# Side-chain replacements in a nanobody directed at a ZPR1-type protein

A phenylalanine on a short loop between helical segments marks the site examined here, which also takes in a nearby strand. The target is a zinc finger ZPR1-type domain-containing protein from Candidatus Marsarchaeota, and the sequence used may be just one domain of it. The binder is a 113-residue nanobody (VHH). All structures and binding outcomes below are computed, and none is measured.

Target sequence: MIDGIEVESWSTEEICPTCGLKGLELRHLVYKKDEGFELFIQVCPKCGFKEHEFMDVLQRGYVKYTIHVKRAEDYNTLIYRSPSGLITIPELGIEITPTSRTLPRITTIEGFMTEIRDRLLALFSPEEINSKIEKLNEALKGKLPITFVLEDKSGSSWVKPKEGTLVEKIR

Starting nanobody: QVQLQESGGGLVQPGGSLRLSCAASGTTIAYYFLGWYRQAPGKERELVASISSEGFSNYAESVEGRFTISRDNVKNTLYLQMNSLKPEDTAMYYCRDFTTDSWGQGTQVTVSS

The two are predicted to dock like this:
Amino acid sequence: MIDGIEVESWSTEEICPTCGLKGLELRHLVYKKDEGFELFIQVCPKCGFKEHEFMDVLQRGYVKYTIHVKRAEDYNTLIYRSPSGLITIPELGIEITPTSRTLPRITTIEGFMTEIRDRLLALFSPEEINSKIEKLNEALKGKLPITFVLEDKSGSSWVKPKEGTLVEKIR
Amino acid sequence: QVQLQESGGGLVQPGGSLRLSCAASGTTIAYYFLGWYRQAPGKERELVASISSEGFSNYAESVEGRFTISRDNVKNTLYLQMNSLKPEDTAMYYCRDFTTDSWGQGTQVTVSS
Repeated sequence: MIDGIEVESWSTEEICPTCGLKGLELRHLVYKKDEGFELFIQVCPKCGFKEHEFMDVLQRGYVKYTIHVKRAEDYNTLIYRSPSGLITIPELGIEITPTSRTLPRITTIEGFMTEIRDRLLALFSPEEINSKIEKLNEALKGKLPITFVLEDKSGSSWVKPKEGTLVEKIR
Repeated sequence: QVQLQESGGGLVQPGGSLRLSCAASGTTIAYYFLGWYRQAPGKERELVASISSEGFSNYAESVEGRFTISRDNVKNTLYLQMNSLKPEDTAMYYCRDFTTDSWGQGTQVTVSS
């Protein structure tokens, strides 16, 4: 059990897409305190394959989290973005709108920021994007405060901040 | 192959709003990486906003918080909603399909003081 998260596991008859082993393990992560969450994760017990961030089975109505990222610890804030989660970082001019192909994702703000940087570098020439990459790198070094906004019409997304991290929530 | 046509430009006062449209023909834009660029007289063409097939939008610092890029797959149209317009936004605006590297002909936006 991790910080009030209950984990249940059982074998399935699903076949691992990486190694072919029949018997993927399904893990159910439940946090029932306050707003709560439920996630399903598939894990291969042989090769370690993981299918992360399963669909939340509960509809909870609109939610908006505004996370003020100023300190190094704030970047360790854990985020679950459901398939309907909208991410906005106004200081960096970034918006990630959900589509039919959006996969559920759990990672830290640092993890999301690093992915955003990698996406920008893959999509644009250096001349088009250098100033934004510099701002993003300054933010990751703690030199530029940012606002990380997560909105979700389904209400399935959640945020688990570190101590002292300022988070505003509207439900 | 894809043909892009901008519209919605015009003359507007500072603080006003305009909505640019880029109609696509010859294919659906639902799976395309698209963007808006602008070029003011005597300046280099600059990226204003982009949107990927996966919904990732990127805005230039000069327009963040004021402009919104969006796509309507039913109408096969890319949009740029421009709010709180400033004289510095005066430029010819172009839509671009990054997938085919196609450009529209442009639509003029003029913000007069």

Residues are numbered sequentially along each chain, not by an antibody scheme. In the starting model, the nanobody's Phe33, Leu47, Ser50 and Phe98 gather around that phenylalanine, the target's Phe124, while CDR2 runs along the target strand from Gly93 to Thr97. Each variant is made from the best design so far, called the baseline, and compared with it.

## 1. Tyr31Glu

By the model's reckoning, the Tyr31Glu variant binds about as well as the baseline. Tyr31, in CDR1, has no lasting contact with the target, whereas glutamate forms a salt bridge with the target's Arg101. Elsewhere, the nanobody's Glu64 comes to rest against Pro90, and its Phe56 loses touch with Arg119. The gains and the loss may offset each other. The starting design remains the baseline.

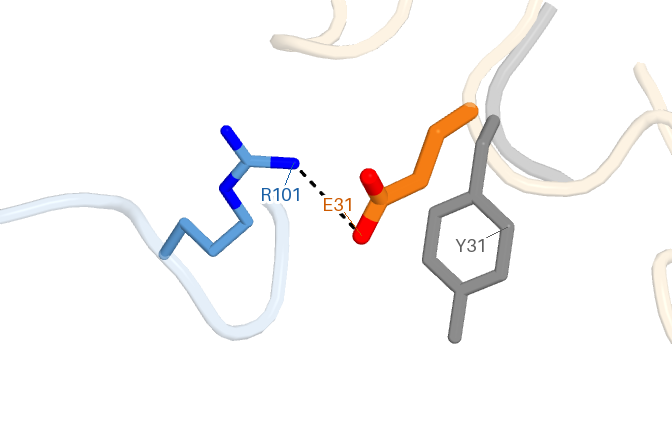
Tyr31Glu beside Arg101, with the old side chain in gray, the new one in orange and target residues in blue. Dashes in these pictures mark polar contacts in a single prediction; the text counts only contacts that most of the models share.

## 2. Asn58Ser

Asn58Ser is predicted to weaken binding. In CDR2, Asn58 lies against the target's Leu120 and Lys132 and hydrogen bonds to the lysine. The serine variant cannot be placed reliably on the target, so its contacts are unknown. The shorter side chain may fall short of Lys132. Asparagine stays.

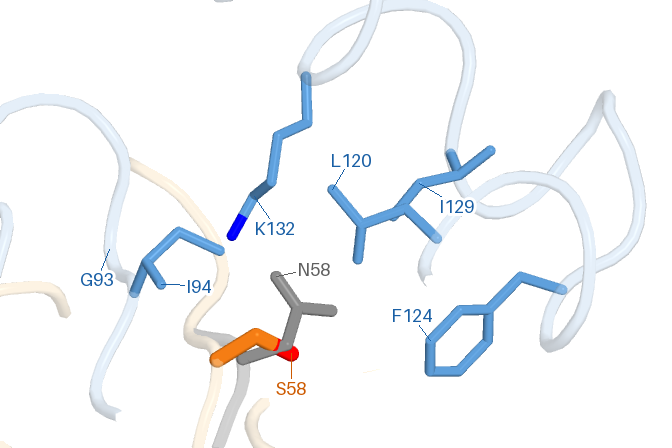
Asn58Ser laid onto the earlier design's pose, near the target's Ile94, Leu120 and Lys132.

## 3. Glu54Asp

The Glu54Asp variant is a stronger predicted binder than the baseline. Both acids form a salt bridge from CDR2 to the target's Arg119, and the variant adds a contact between framework Glu64 and the target's Pro90. That contact also appears in variant 1 without a net benefit, so the contacts do not settle the cause. Aspartate, shorter by a methylene, may give up less freedom in making the same bridge. Asp54 enters the baseline.

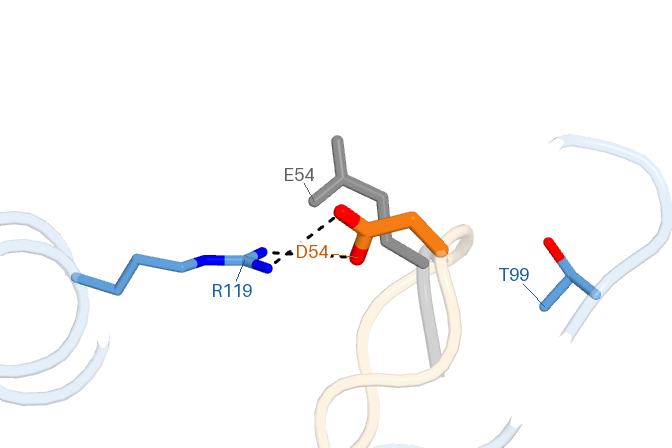
Glu54Asp with the target's Thr99 and Arg119.

## 4. Phe56Asp

Modelled binding after Phe56Asp is much weaker. The ring of Phe56, in CDR2, sits between the target's strand and helix, against Ile94, Ile96, Ile116, Arg119 and Leu120. With aspartate, the model finds no dependable binding arrangement. A small, charged group would leave this largely hydrophobic pocket unfilled and be costly to strip of water. The baseline keeps Phe56.

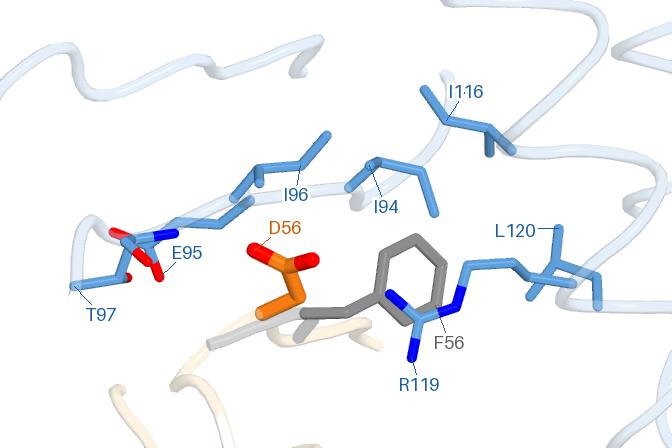
Phe56Asp superimposed on the earlier design's pose, among the target's Ile94, Ile96, Ile116, Arg119 and Leu120.

## 5. Arg96Asn

The model rates the Arg96Asn variant a far weaker binder than the baseline. Arg96, in CDR3, forms a salt bridge with Glu128 on a target helix. Asparagine is neutral and much shorter, and the variant's position on the target becomes uncertain. Loss of both charge and reach is the likely cause, and arginine is retained.

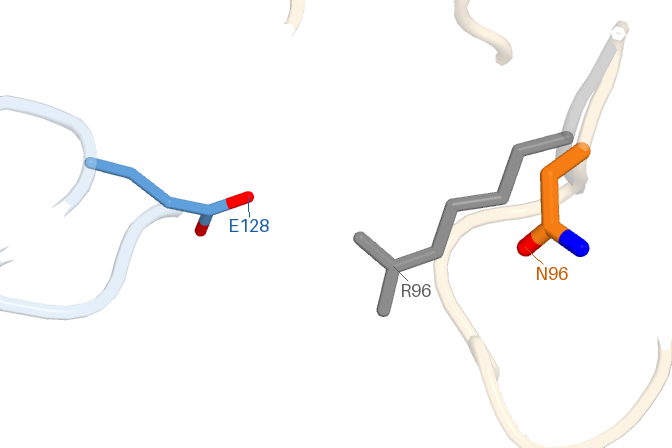
Arg96Asn laid onto the earlier design's pose, opposite the target's Glu128.

## 6. Phe98Gly

What Phe98Gly does to predicted binding is weaken it greatly. Phe98, also in CDR3, presses against the target's Phe124, and the glycine variant yields no trustworthy complex. Removing the ring presumably uncovers part of Phe124 and may also loosen the nanobody's loop. The replacement is dropped.

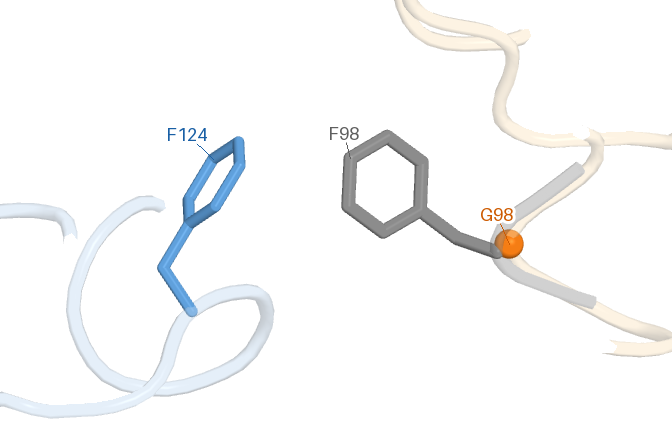
Phe98Gly with the target's Phe124.

## 7. Tyr31Glu with Asp54 present

The Tyr31Glu variant of the current design is predicted to bind far more strongly than the baseline. As before, a tyrosine without a stable partner gives way to a glutamate that pairs with the target's Arg101, but now no other contact changes. The only sequence difference from variant 1 is Asp54, which suggests that the value of this charge pair depends on its surroundings, although the contacts do not fully explain the size of the gain. The baseline now carries Glu31 and Asp54.

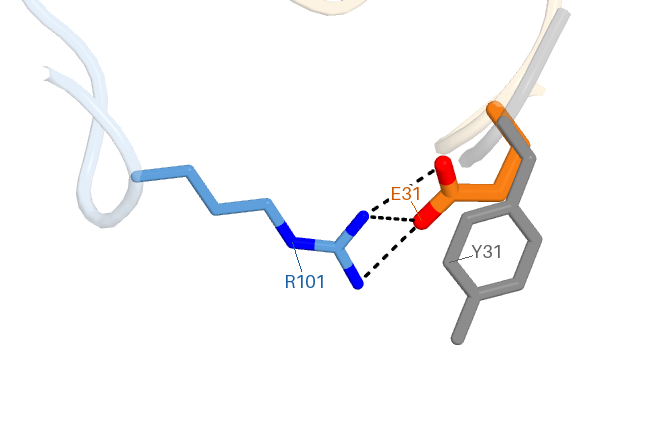
Tyr31Glu with the target's Arg101.

## 8. Phe56Asn

Binding after Phe56Asn is computed to be much weaker. In this baseline, Phe56 touches the target's Leu123 as well as Ile94, Ile96, Ile116, Arg119 and Leu120. Asparagine, like aspartate, leaves the model unsure where the nanobody sits. Since it is neutral, charge alone is unlikely to explain the earlier loss, and the pocket appears to need nonpolar bulk. Phe56 stays.

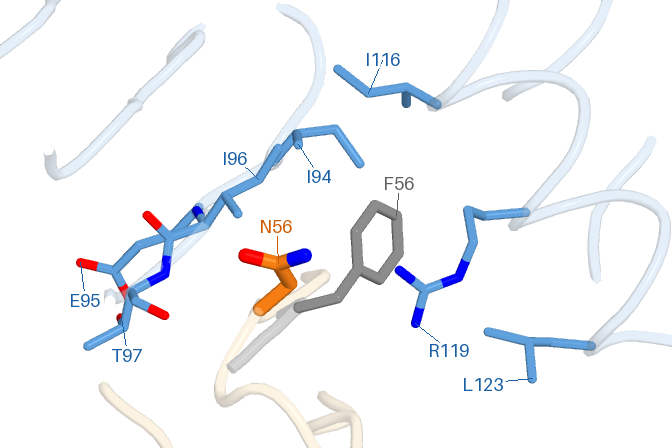
Phe56Asn placed on the earlier design's pose, among the target's Ile94, Ile96, Ile116, Arg119 and Leu123.

## 9. Phe56Tyr

By the model's estimate, the Phe56Tyr variant binds far more weakly than the baseline. Tyrosine keeps the pocket contacts of phenylalanine except that with Ile94, but the wider interface shifts. The nanobody gains contacts from Ser52 to Leu123 and from Asn58 to Phe124, along with a backbone hydrogen bond from Gly55 to Thr97. It loses the hydrogen bonds from Tyr37 to Glu128 and from Ser52 to Arg119, and its Leu47 parts from Phe124.

The pocket seems to accommodate even an added hydroxyl poorly, so an aromatic ring is not sufficient in itself. The baseline is unchanged.

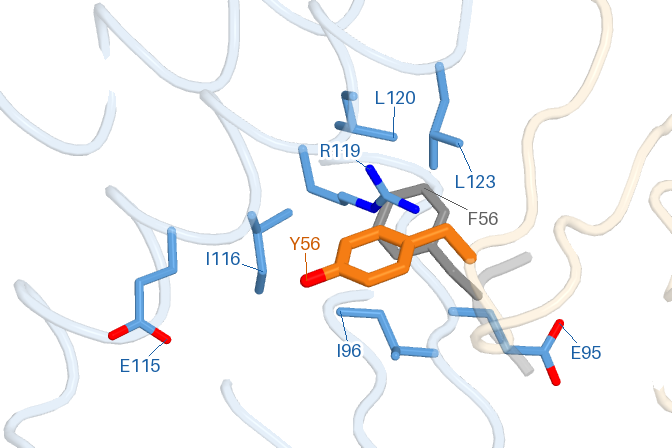
Phe56Tyr among the target's Ile96, Ile116, Arg119, Leu120 and Leu123.

## 10. Ser53Gly

Ser53Gly is expected to weaken binding greatly. Serine and glycine alike only graze the target's Thr99, so the direct contact does not account for this. Nearby in CDR2, Ser52 loses its hydrogen bond to Arg119, and Phe56 and Asn58 both draw away from Ile94, while framework Glu64 gains a salt bridge with Lys132. Glycine's flexibility may unsettle a loop whose shape positions these neighbours. Serine is kept.

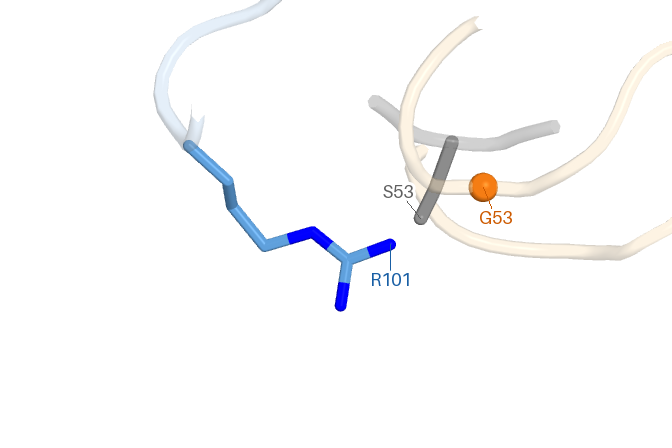
Ser53Gly with the target's Arg101.

## 11. Ser57Asp

The Ser57Asp variant is a much weaker binder than the baseline in the model. Ser57, in CDR2, lies against the target's Glu95, and their backbones share a hydrogen bond. No credible placement emerges for the aspartate variant. It would bring a carboxylate alongside that of Glu95, making repulsion a plausible explanation. Ser57 remains.

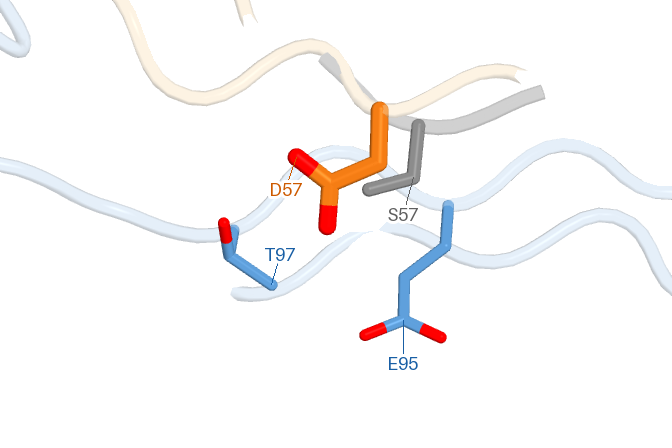
Ser57Asp with the target's Glu95 and Thr97.

## 12. Arg96Lys

Predicted binding after Arg96Lys is weaker. Lysine preserves the positive charge, yet it neither maintains arginine's salt bridge with the target's Glu128 nor finds another lasting partner. The bridge from the nanobody's Glu31 to Arg101 also disappears. The loss is milder than with asparagine, suggesting that charge helps but that the reach and geometry of the guanidinium group matter too. The baseline keeps Arg96.

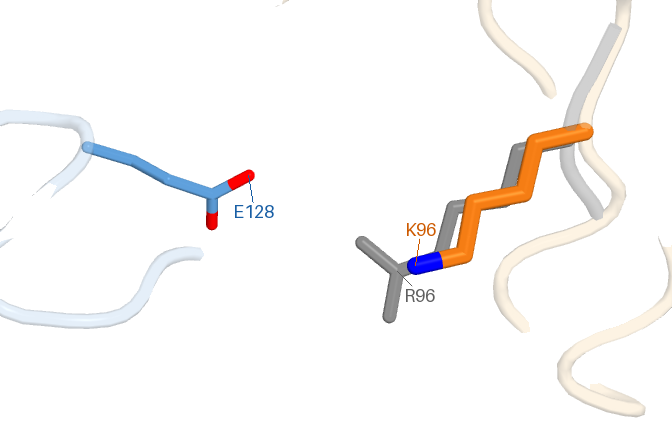
Arg96Lys opposite the target's Glu128.

## 13. Asn58Trp

In the model's assessment, the Asn58Trp variant is a far weaker binder than the baseline. Here Asn58 contacts the target's Ile94 and Leu120 and hydrogen bonds to Lys132. Tryptophan rests against Leu120 and Lys132 but gives up the hydrogen bond and the Ile94 contact, and the nanobody's Phe56 separates from Arg119. Together with the serine result, this points to a position suited to a medium-sized polar side chain that can reach the lysine. Asn58 is retained.

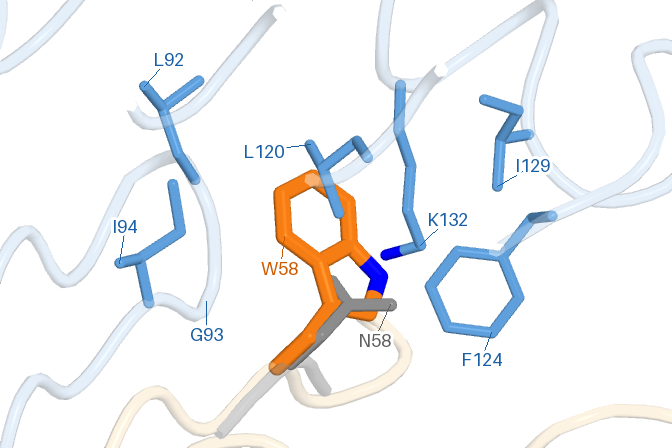
Asn58Trp surrounded by the target's Ile94, Leu120, Phe124, Ile129 and Lys132.

## 14. Gly55Leu

What Gly55Leu does to modelled binding is strengthen it. Gly55, in CDR2, offers only a backbone hydrogen bond to the target's Thr97. Leucine preserves that bond and lays its side chain over Thr97 and Thr99, where the strand passes into a loop. Covering these threonines, each with a nonpolar methyl group, probably outweighs the contact lost between the nanobody's Asn58 and Ile94. Leu55 joins Glu31 and Asp54 in the baseline.

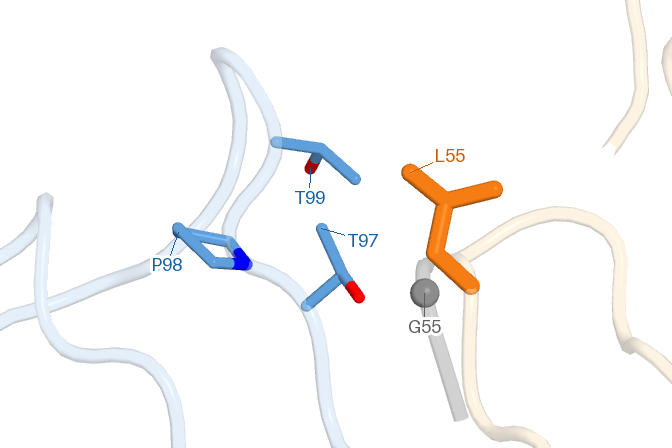
Gly55Leu beside the target's Thr97, Pro98 and Thr99.

## 15. Ser57Glu

The Ser57Glu variant is predicted to bind much more weakly than the baseline. Glutamate retains serine's backbone hydrogen bond with the target's Glu95, lies against that residue and adds a hydrogen bond to Thr97. However, it brings the two negative charges close together, and the nanobody's Tyr59 loses its hydrogen bond to Glu95. This supports repulsion as the reason both acids fare poorly here. Serine stays.

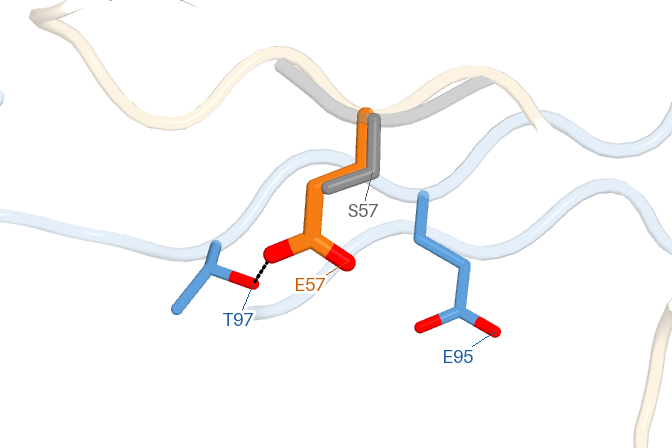
Ser57Glu with the target's Glu95 and Thr97.

## 16. Tyr59Ile

Computed binding after Tyr59Ile is far weaker. At this CDR2 position, both residues lie against the target's Gly93 and use their backbone to hydrogen bond with Gly93 and Lys132. Isoleucine, however, cannot supply tyrosine's hydrogen bond to Glu95, and a contact gained between the nanobody's Ser50 and Phe124 does not compensate. The missing hydroxyl is a likely cause, although the flat ring may matter as well. The replacement is not adopted.

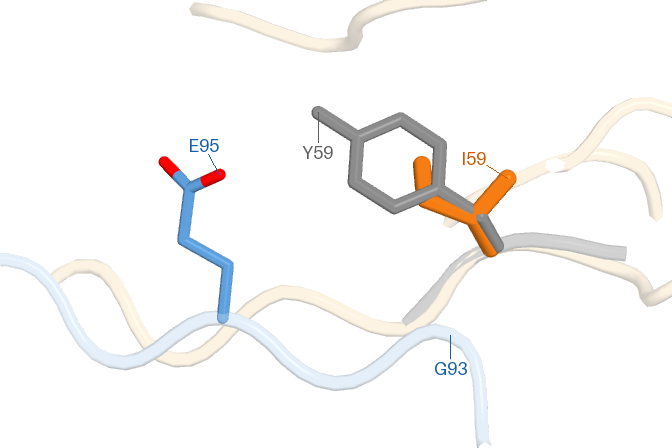
Tyr59Ile with the target's Gly93 and Glu95.

## The resulting design

The best design overall is variant 14, which combines Tyr31Glu, Glu54Asp and Gly55Leu. It is predicted to bind far more strongly than the starting nanobody, and its interface is modelled with confidence.

Final nanobody: QVQLQESGGGLVQPGGSLRLSCAASGTTIAEYFLGWYRQAPGKERELVASISSDLFSNYAESVEGRFTISRDNVKNTLYLQMNSLKPEDTAMYYCRDFTTDSWGQGTQVTVSS

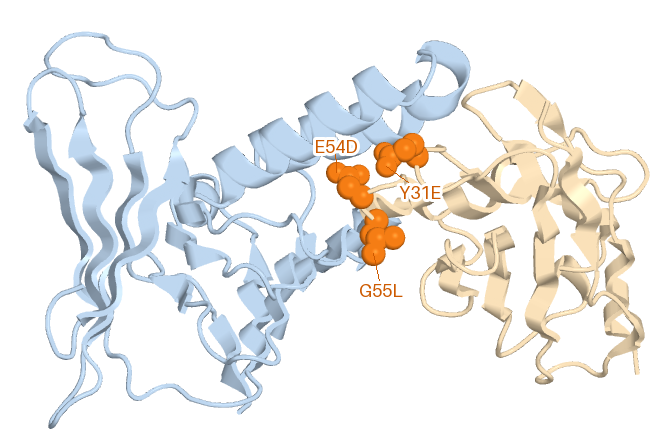
The final complex, with the target in pale blue, the nanobody in pale orange and the side chains that differ from the start as orange spheres.

## What the target asks of a binder

The predictions favor a CDR2 that pairs its backbone with the target strand at Gly93, Glu95 and Thr97 and inserts Phe56 into the pocket between strand and helix. Around that ring, they favor leucine at position 55 to cover the target's threonines, serine at 57 beside Glu95, asparagine at 58 to reach Lys132, and tyrosine at 59 to hydrogen bond with Glu95. In CDR3, they favor an aromatic ring at 98 against the target's Phe124.

Charge is best matched locally, with the binder's Asp54 facing Arg119 and its Arg96 facing Glu128. Glu31 is favored once Asp54 is present, although its bridge to Arg101 is absent from the final model and should be regarded as less secure.

The predictions argue against small polar residues or an added hydroxyl at position 56, acids at 57, serine or tryptophan at 58, isoleucine at 59, and glycine at 53 or 98. Even conservative replacements call for care, since lysine does not stand in for Arg96, nor tyrosine for Phe56.